# Shaping a nanobody against a VOC domain protein

The target is a VOC domain-containing protein from Chloroflexota. Its site comprises a helix, a nearby strand and the adjoining loops.

Target sequence: MLNKITGIIIWTDQLDIMVNFYKNLLGLTVHSIRPNFVTFDLGGERFNIGTHDKVFGMAKDPYRIMLNFEVDDIYEISNKLLANNISFLREPEKEHWGGLVATFSDPDGNILQLLQQK

Starting nanobody: QVKLEESGGGLVQAGGSLRLSCAASERFDDDVLNAWFRQAPGAEREFVAVIGWYGGRTYYADSVKGRFTISRDNAKVTVYLQMNNLKREDTAVYFCAVKRRKRSGGTTTVDTYWGQGTQVTVSS

Folding the sequences together gives this model.
């Protein structure tokens, strides 16, 4: 049986731009840096960004896999994102189950979502 | 269109304080967010602080959290950055920004208007 997801890898051809976005704009904590592979710690798991010789350009099907990040104050981080010219597909909105959700893109066009629990 | 004038920069000793001001030519309404950015020599412009949308919430870069405070006065159409306990690493040109959100088809985008910047120099 599978126990848990232990991490993710995002492959990109624009490593510096992608790392800057997740590190400085989204505030992920760097765990390690290698020439073509940067690892962040997020919630006890590994969030990795690296280059791969079969990956180039923007996400071709950006809704296929959507990362959903839990946040403590979705409005505070959304203000920061808007201040840094991030376009929102959905600004923070309350869901029928009581939580808040917002949707935007990373520099490769991958669709990201923020989630604030009730 | 929107015109911004920063003031209050200058030379200050480490541990000192400065208050930056940014006067804007247009009112701050619900579609306006105010921010400060800074740029050190040879570096890219970096985010410092933001105030606005969603009930006037603020957010600060980690490097300034607890030392800097952003605020605004809607009657004077002015944004402030109170900078306390200044460090040599705070030396930069500080830019005021007014950001106006624009909604089209459910998507939110942002138009940005920049001031010319004000120099802050922190000496030992």
């Amino acid at each position: 049986m599978l126990n848990k997801i232990t991490g993710i890898i995002i492959w990109t051809d624009q490593l510096d731009i992608m790392v800057n976005f997740y590190k400085n704009l989204l505030g992920l904590t760097v765990h390690s840096i290698r020439p073509n592979f940067v690892t962040f710690d997020l919630g006890g798991e590994r969030f990795n960004i690296g280059t791969h010789d079969k990956v180039f350009g923007m996400a071709k099907d950006p809704y296929r896999i959507m990362l959903n990040f839990e946040v403590d104050d979705i409005y505070e981080i959304s203000n920061k994102l808007l201040a840094n010219n991030i376009s929102f597909l959905r600004e923070p909105e309350k869901e029928h189950w009581g939580g808040l959700v917002a949707t935007f893109s990373d520099p490769d066009g991958n669709i990201l979502q923020l989630l604030q629990q009730k | 269109q929107v015109k911004l004038e920063e003031s209050g920069g200058g030379l200050v000793q480490a541990g000192g304080s400065l208050r930056l001001s940014c006067a804007a030519s247009e009112r701050f309404d619900d579609d306006v967010l105010n921010a400060w950015f800074r740029q050190a020599p040879g570096a890219e412009r970096e985010f410092v602080a933001v105030i606005g949308w969603y009930g006037g919430r603020t957010y600060y870069a980690d490097s300034v959290k607890g030392r800097f405070t952003i605020s605004r006065d809607n009657a004077k159409v002015t944004v402030y950055l109170q900078m306390n306990n200044l460090k040599r690493e705070d030396t930069a040109v500080y830019f005021c920004a007014v950001k106006r959100r624009k909604r089209s088809g459910g998507t939110t985008t942002v138009d940005t208007y920049w001031g010319q910047g004000t120099q802050v120099t922190v000496s030992s």

The site lies between target Asp73 and Pro92. Numbering is sequential along each chain, without an antibody scheme. Every structure and outcome here is a computed estimate, not a measurement. Mutations are always in the binder, and each round is compared with the parent, the best design so far.

## Round 1: Gly52Ser

Gly52, in CDR2, only grazes target Asn79. What's the verdict on Gly52Ser?

Prediction: Unfavourable, with much weaker binding. No reliable pose emerges. Perhaps there is no room for a side chain, or the loop needs glycine's flexibility.

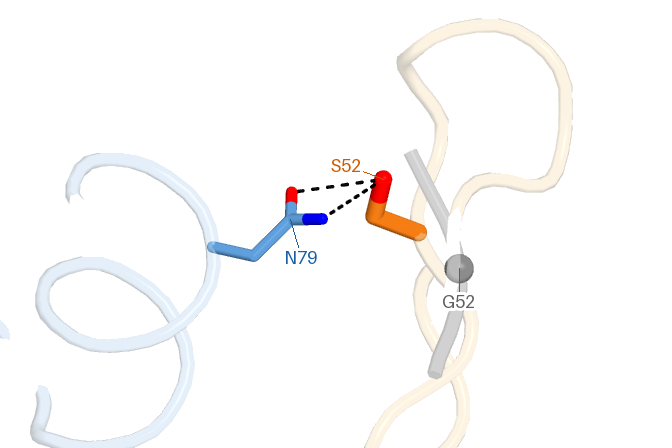
Gly52Ser beside target Asn79, with old side chains gray, new ones orange and target residues blue. Here and below, any dashes link polar atoms that lie close in one sampled model; the text counts only contacts that most of the models share.

## Round 2: Tyr59Phe + Lys99Arg + Arg101Asn

Tyr59 rests on target Glu76 and Lys80, Lys99 hydrogen-bonds to target Ala83 and Asn85, and Arg101 forms a salt bridge with target Glu91. Would these mutations be worth keeping?

Prediction: No, binding declines, and the complex cannot be modelled with confidence. Losing Arg101's charge is a plausible cause, but three simultaneous changes leave the blame unassigned.

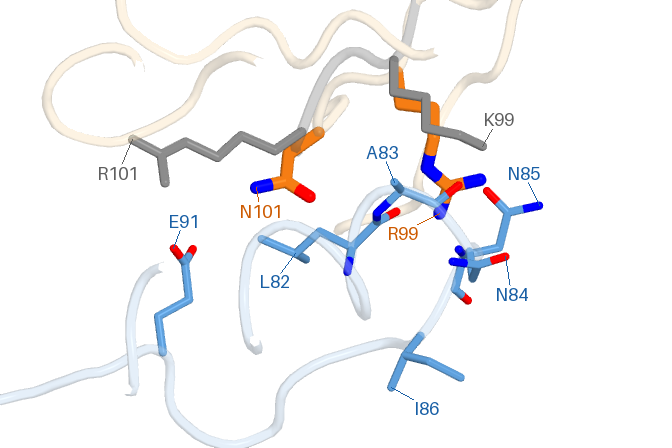
Lys99Arg and Arg101Asn, laid onto the parent's pose, near target Ala83, Asn85 and Glu91.

## Round 3: Lys99Met

Lys99, in CDR3, lies against target Ala83 and hydrogen-bonds to its backbone and to Asn85. Does the Lys99Met variant bind more tightly than the parent?

Prediction: Yes, it binds more tightly, and becomes the parent. Met99 keeps the Ala83 packing without either hydrogen bond. Binder Leu33, Tyr59 and Thr107 gain contacts with target Leu82, Ile77 and Leu89 respectively, while Leu33 and Phe47 leave Ala83 and Thr112 leaves Asn85. Methionine may fill this spot without the cost of burying a charge.

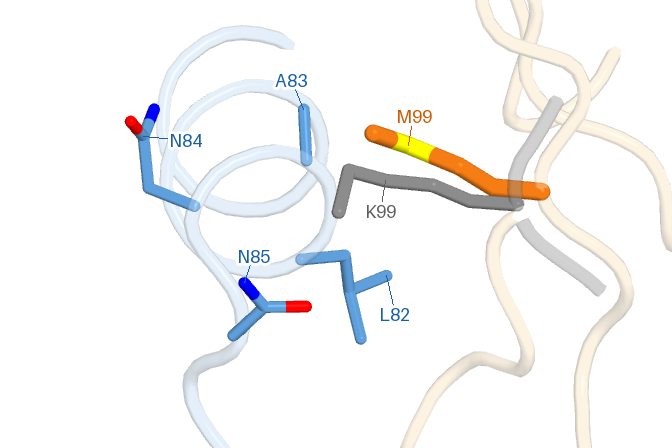
Lys99Met beside target Leu82, Ala83, Asn84 and Asn85.

## Round 4: Leu33Ile

Leu33, in CDR1, contacts target Asn79 and Leu82. Does binding survive Leu33Ile intact?

Prediction: No, it weakens. Ile33 keeps Leu82 but loses Asn79, although binder Phe47 regains target Ala83. Branching closer to the backbone probably fits this helix face less well.

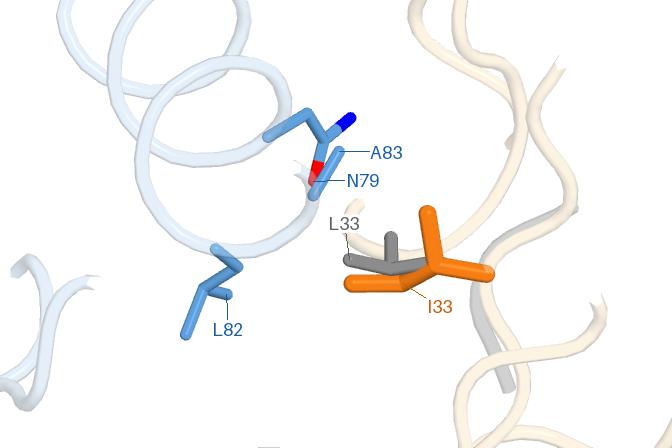
Leu33Ile beside target Asn79, Leu82 and Ala83.

## Round 5: Arg57Lys

Arg57, in CDR2, lies across target Asp73, Tyr75 and Glu76, forming a salt bridge with Asp73. Does Arg57Lys hurt or help binding?

Prediction: Neither, so the parent stays. Lys57 retains those contacts and adds a backbone hydrogen bond with target Asn79. Either long, positive side chain seems to suit this acidic patch.

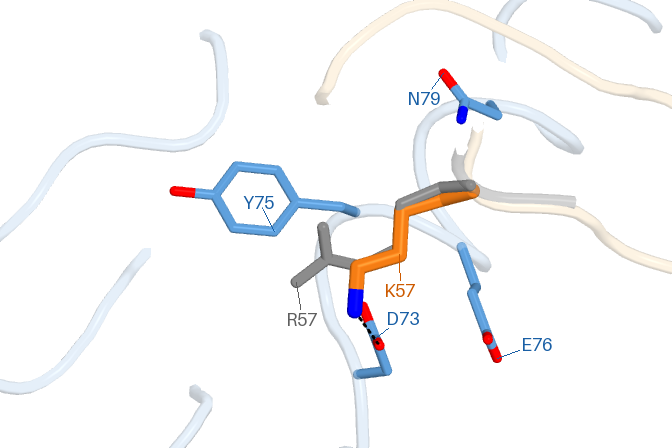
Arg57Lys among target Asp73, Tyr75, Glu76 and Asn79.

## Round 6: Arg57Glu

Arg57 again starts out paired with target Asp73, beside Glu76. True or false: the Arg57Glu variant would outperform the parent?

Prediction: False, it would underperform badly. No dependable pose is found, probably because the target's two carboxylates repel a third.

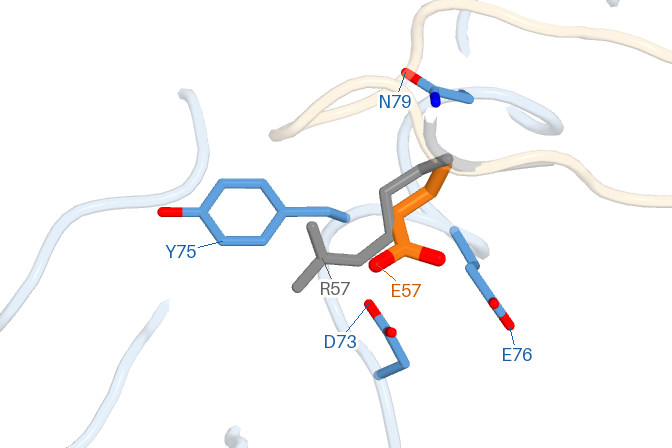
Arg57Glu, laid onto the parent's pose, among target Asp73, Tyr75, Glu76 and Asn79.

## Round 7: Val50Met + Arg57Tyr + Thr108Gln

Val50 touches target Asn79 and Ala83, and Arg57 pairs with target Asp73. Thr108 makes a backbone-to-backbone hydrogen bond with target Phe88, and both touches and hydrogen-bonds to Glu91. What's the verdict on this trio?

Prediction: Unfavourable, with far weaker binding and no trustworthy pose. Lost charge at 57 or crowding at 50 or 108 could each contribute.

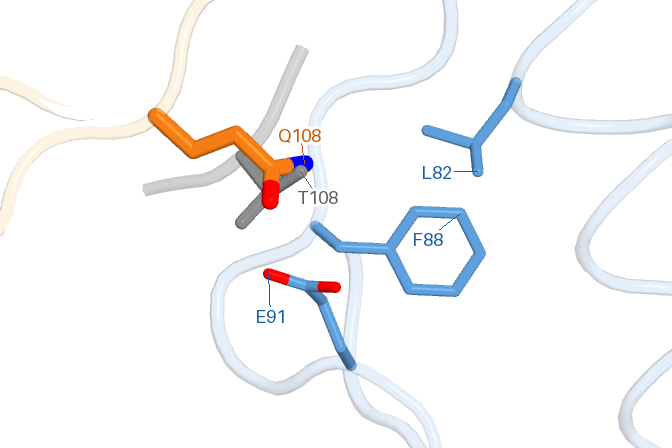
Thr108Gln, laid onto the parent's pose, near target Leu82, Phe88 and Glu91.

## Round 8: Arg101Tyr

Arg101, in CDR3, forms a salt bridge with target Glu91. If Arg101Tyr were adopted, would it be worth keeping?

Prediction: No, binding declines sharply, and the binder's placement becomes uncertain. Binder Arg103 also pairs with Glu91 in the parent, but apparently cannot compensate. This fits the suspicion about charge in round 2.

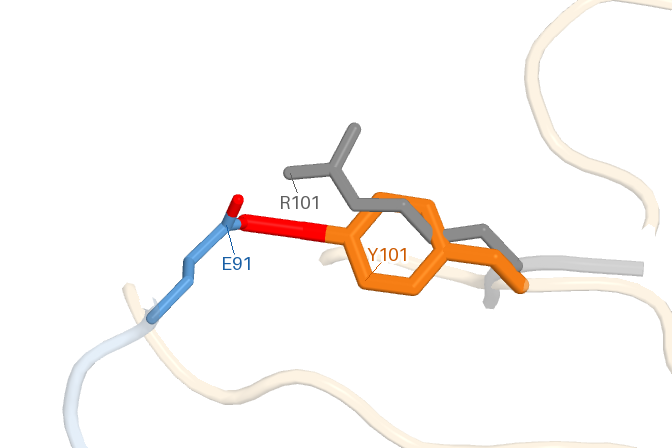
Arg101Tyr beside target Glu91.

## Round 9: Tyr59Leu

Tyr59, in CDR2, covers target Glu76, Ile77 and Lys80. Does the Tyr59Leu variant bind more tightly than the parent?

Prediction: No; binding is much weaker. Leu59 keeps Glu76 and Lys80 but misses Ile77. Binder Arg57 and Thr107 lose packing on target Asp73 and Leu89, and new contacts from binder Phe37, Tyr54 and Thr112 do not compensate. A broad ring probably covers this stretch of helix better.

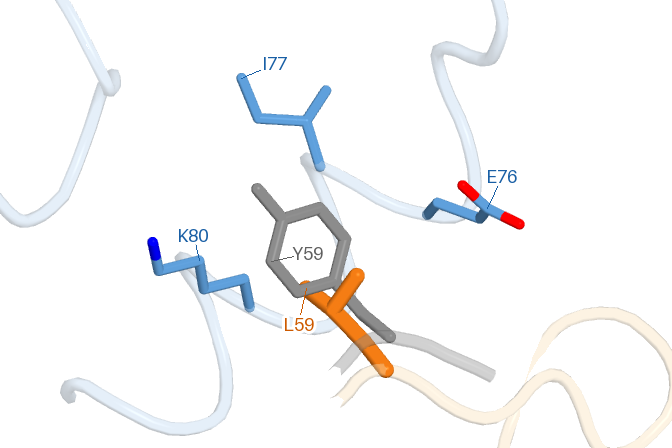
Tyr59Leu against target Glu76, Ile77 and Lys80.

## Round 10: Leu33Trp + Gly52Tyr + Tyr59Trp

All three original residues face the target helix: Leu33 at Asn79 and Leu82, Gly52 just brushing Asn79, and Tyr59 at Glu76, Ile77 and Lys80. Does binding survive these mutations intact?

Prediction: No, it weakens greatly, leaving no credible pose. Three larger side chains may overfill the interface, though none can be singled out.

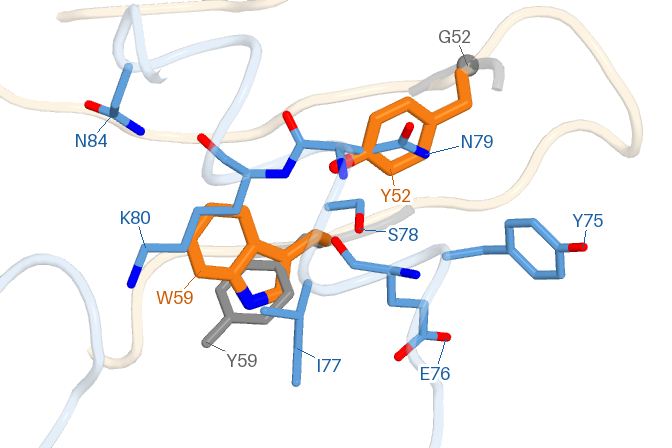
Tyr59Trp and Gly52Tyr, laid onto the parent's pose, along target Tyr75 to Lys80 and Asn84.

## Round 11: Thr108Ser

Thr108, in CDR3, bonds to the backbone of target Phe88 and meets Glu91 through packing and a hydrogen bond. Does Thr108Ser hurt or help?

Prediction: It hurts severely, and no convincing pose remains. Serine keeps the hydroxyl, so the missing methyl group seems important. Threonine's beta branching may both supply packing and favour an extended backbone beside the target strand.

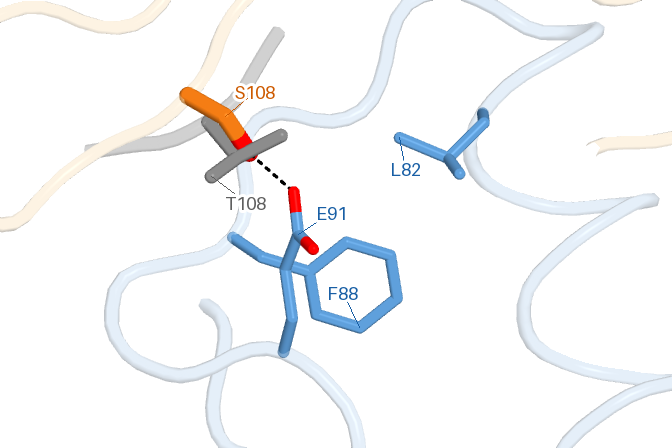
Thr108Ser near target Leu82, Phe88 and Glu91.

## Round 12: Thr109Ser

Next door, Thr109 rests on target Ser87. True or false: the Thr109Ser variant would outperform the parent?

Prediction: True, it would outperform it, and it is carried forward. Ser109 still touches Ser87, so the contacts do not explain the gain. The same substitution can evidently fare very differently one residue along.

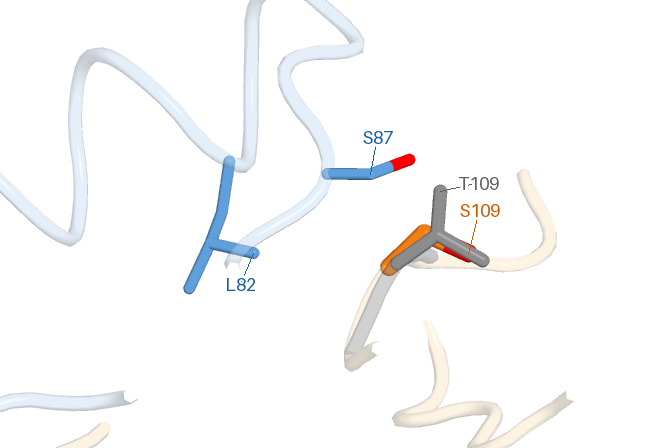
Thr109Ser near target Leu82 and Ser87.

## Round 13: Arg57Tyr

Arg57 touches target Asp73, Tyr75 and Glu76, with a salt bridge to Asp73 and a backbone hydrogen bond with Asn79. What's the verdict on Arg57Tyr alone?

Prediction: Unfavourable, with far weaker binding. Tyr57 preserves the packing and the hydrogen bond, losing only the salt bridge. Together with the lysine and glutamate results, this points to positive charge as the requirement.

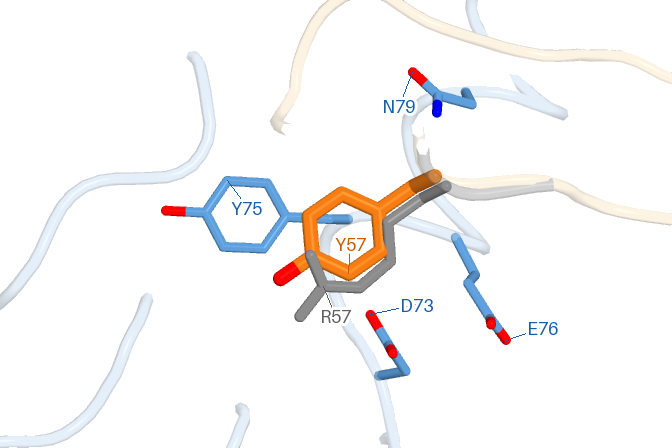
Arg57Tyr among target Asp73, Tyr75, Glu76 and Asn79.

## Round 14: Trp53Leu

Trp53, in CDR2, leans on target Leu82 and makes a backbone hydrogen bond with Asn79. Would Trp53Leu be worth keeping?

Prediction: Yes, binding improves, giving a new parent. Leu53 keeps the hydrogen bond but loses Leu82, and binder Arg57 loses its packing on target Asp73 while retaining the salt bridge. The contacts offer no clear reason, though the large ring seems dispensable.

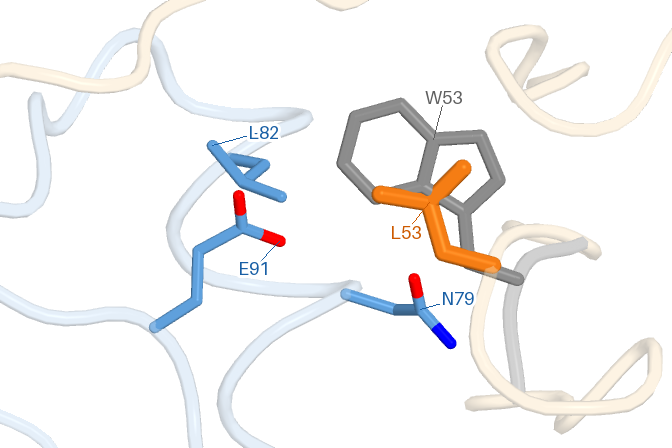
Trp53Leu near target Asn79, Leu82 and Glu91.

## Round 15: Arg57Lys + Thr107Ile + Thr108Val

Arg57 pairs with target Asp73, Thr107 only skims target Ser87, Phe88 and Leu89, and Thr108 bonds to target Phe88 and Glu91. Does this variant bind more tightly than the parent?

Prediction: Yes, it binds more tightly, and all three mutations stay. Lys57 holds the salt bridge, and Ile107 settles on Leu89. Val108 keeps the Phe88 backbone bond and Glu91 packing without the Glu91 hydrogen bond, suggesting that shape matters more than the hydroxyl. Binder Tyr54 gains target Ser78 and a backbone bond with Asn79, while Leu33 trades Asn79 for Ala83. Arg57Lys was neutral earlier, so the CDR3 pair may drive the gain, but neither is tested alone.

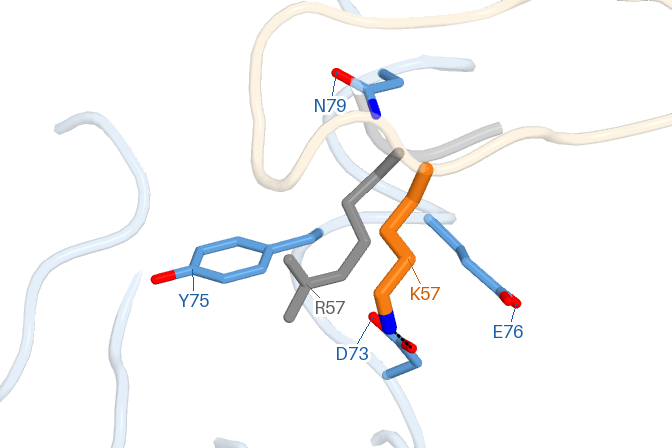
Arg57Lys among target Asp73, Tyr75, Glu76 and Asn79.

## What the target wants

The best design carries Trp53Leu + Arg57Lys + Lys99Met + Thr107Ile + Thr108Val + Thr109Ser. It is predicted to bind far better than the start, with a confidently modelled interface.

Final nanobody: QVKLEESGGGLVQAGGSLRLSCAASERFDDDVLNAWFRQAPGAEREFVAVIGLYGGKTYYADSVKGRFTISRDNAKVTVYLQMNNLKREDTAVYFCAVMRRKRSGGIVSVDTYWGQGTQVTVSS

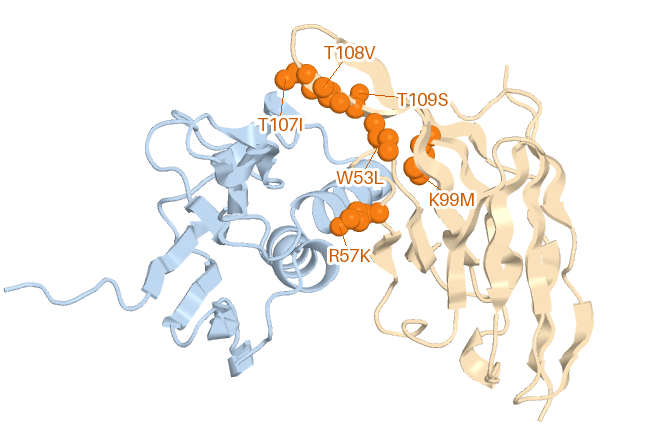
The final complex, with the target pale blue, the binder pale orange and mutated side chains as orange spheres.

The predictions favour positive charge at both ends of the site: binder Lys57 or Arg57 facing target Asp73, and binder Arg101 facing target Glu91. Binder Arg103 and Tyr54 also contact Glu91, with Tyr54 reaching along the helix, but neither is varied.

Against the target helix, they favour binder Leu33, Gly52, Leu53, Tyr59 and an uncharged Met99. Along the strand, they favour a beta-branched residue at binder position 108, backbone-paired with target Phe88, and serine at 109. Hydrophobic Ile107 against target Leu89 looks suitable, though its evidence comes from a combination.

The predictions argue against neutralising binder positions 57 or 101, making 57 acidic, enlarging Gly52, swapping Leu33 for isoleucine, or trimming Tyr59 to leucine or Thr108 to serine.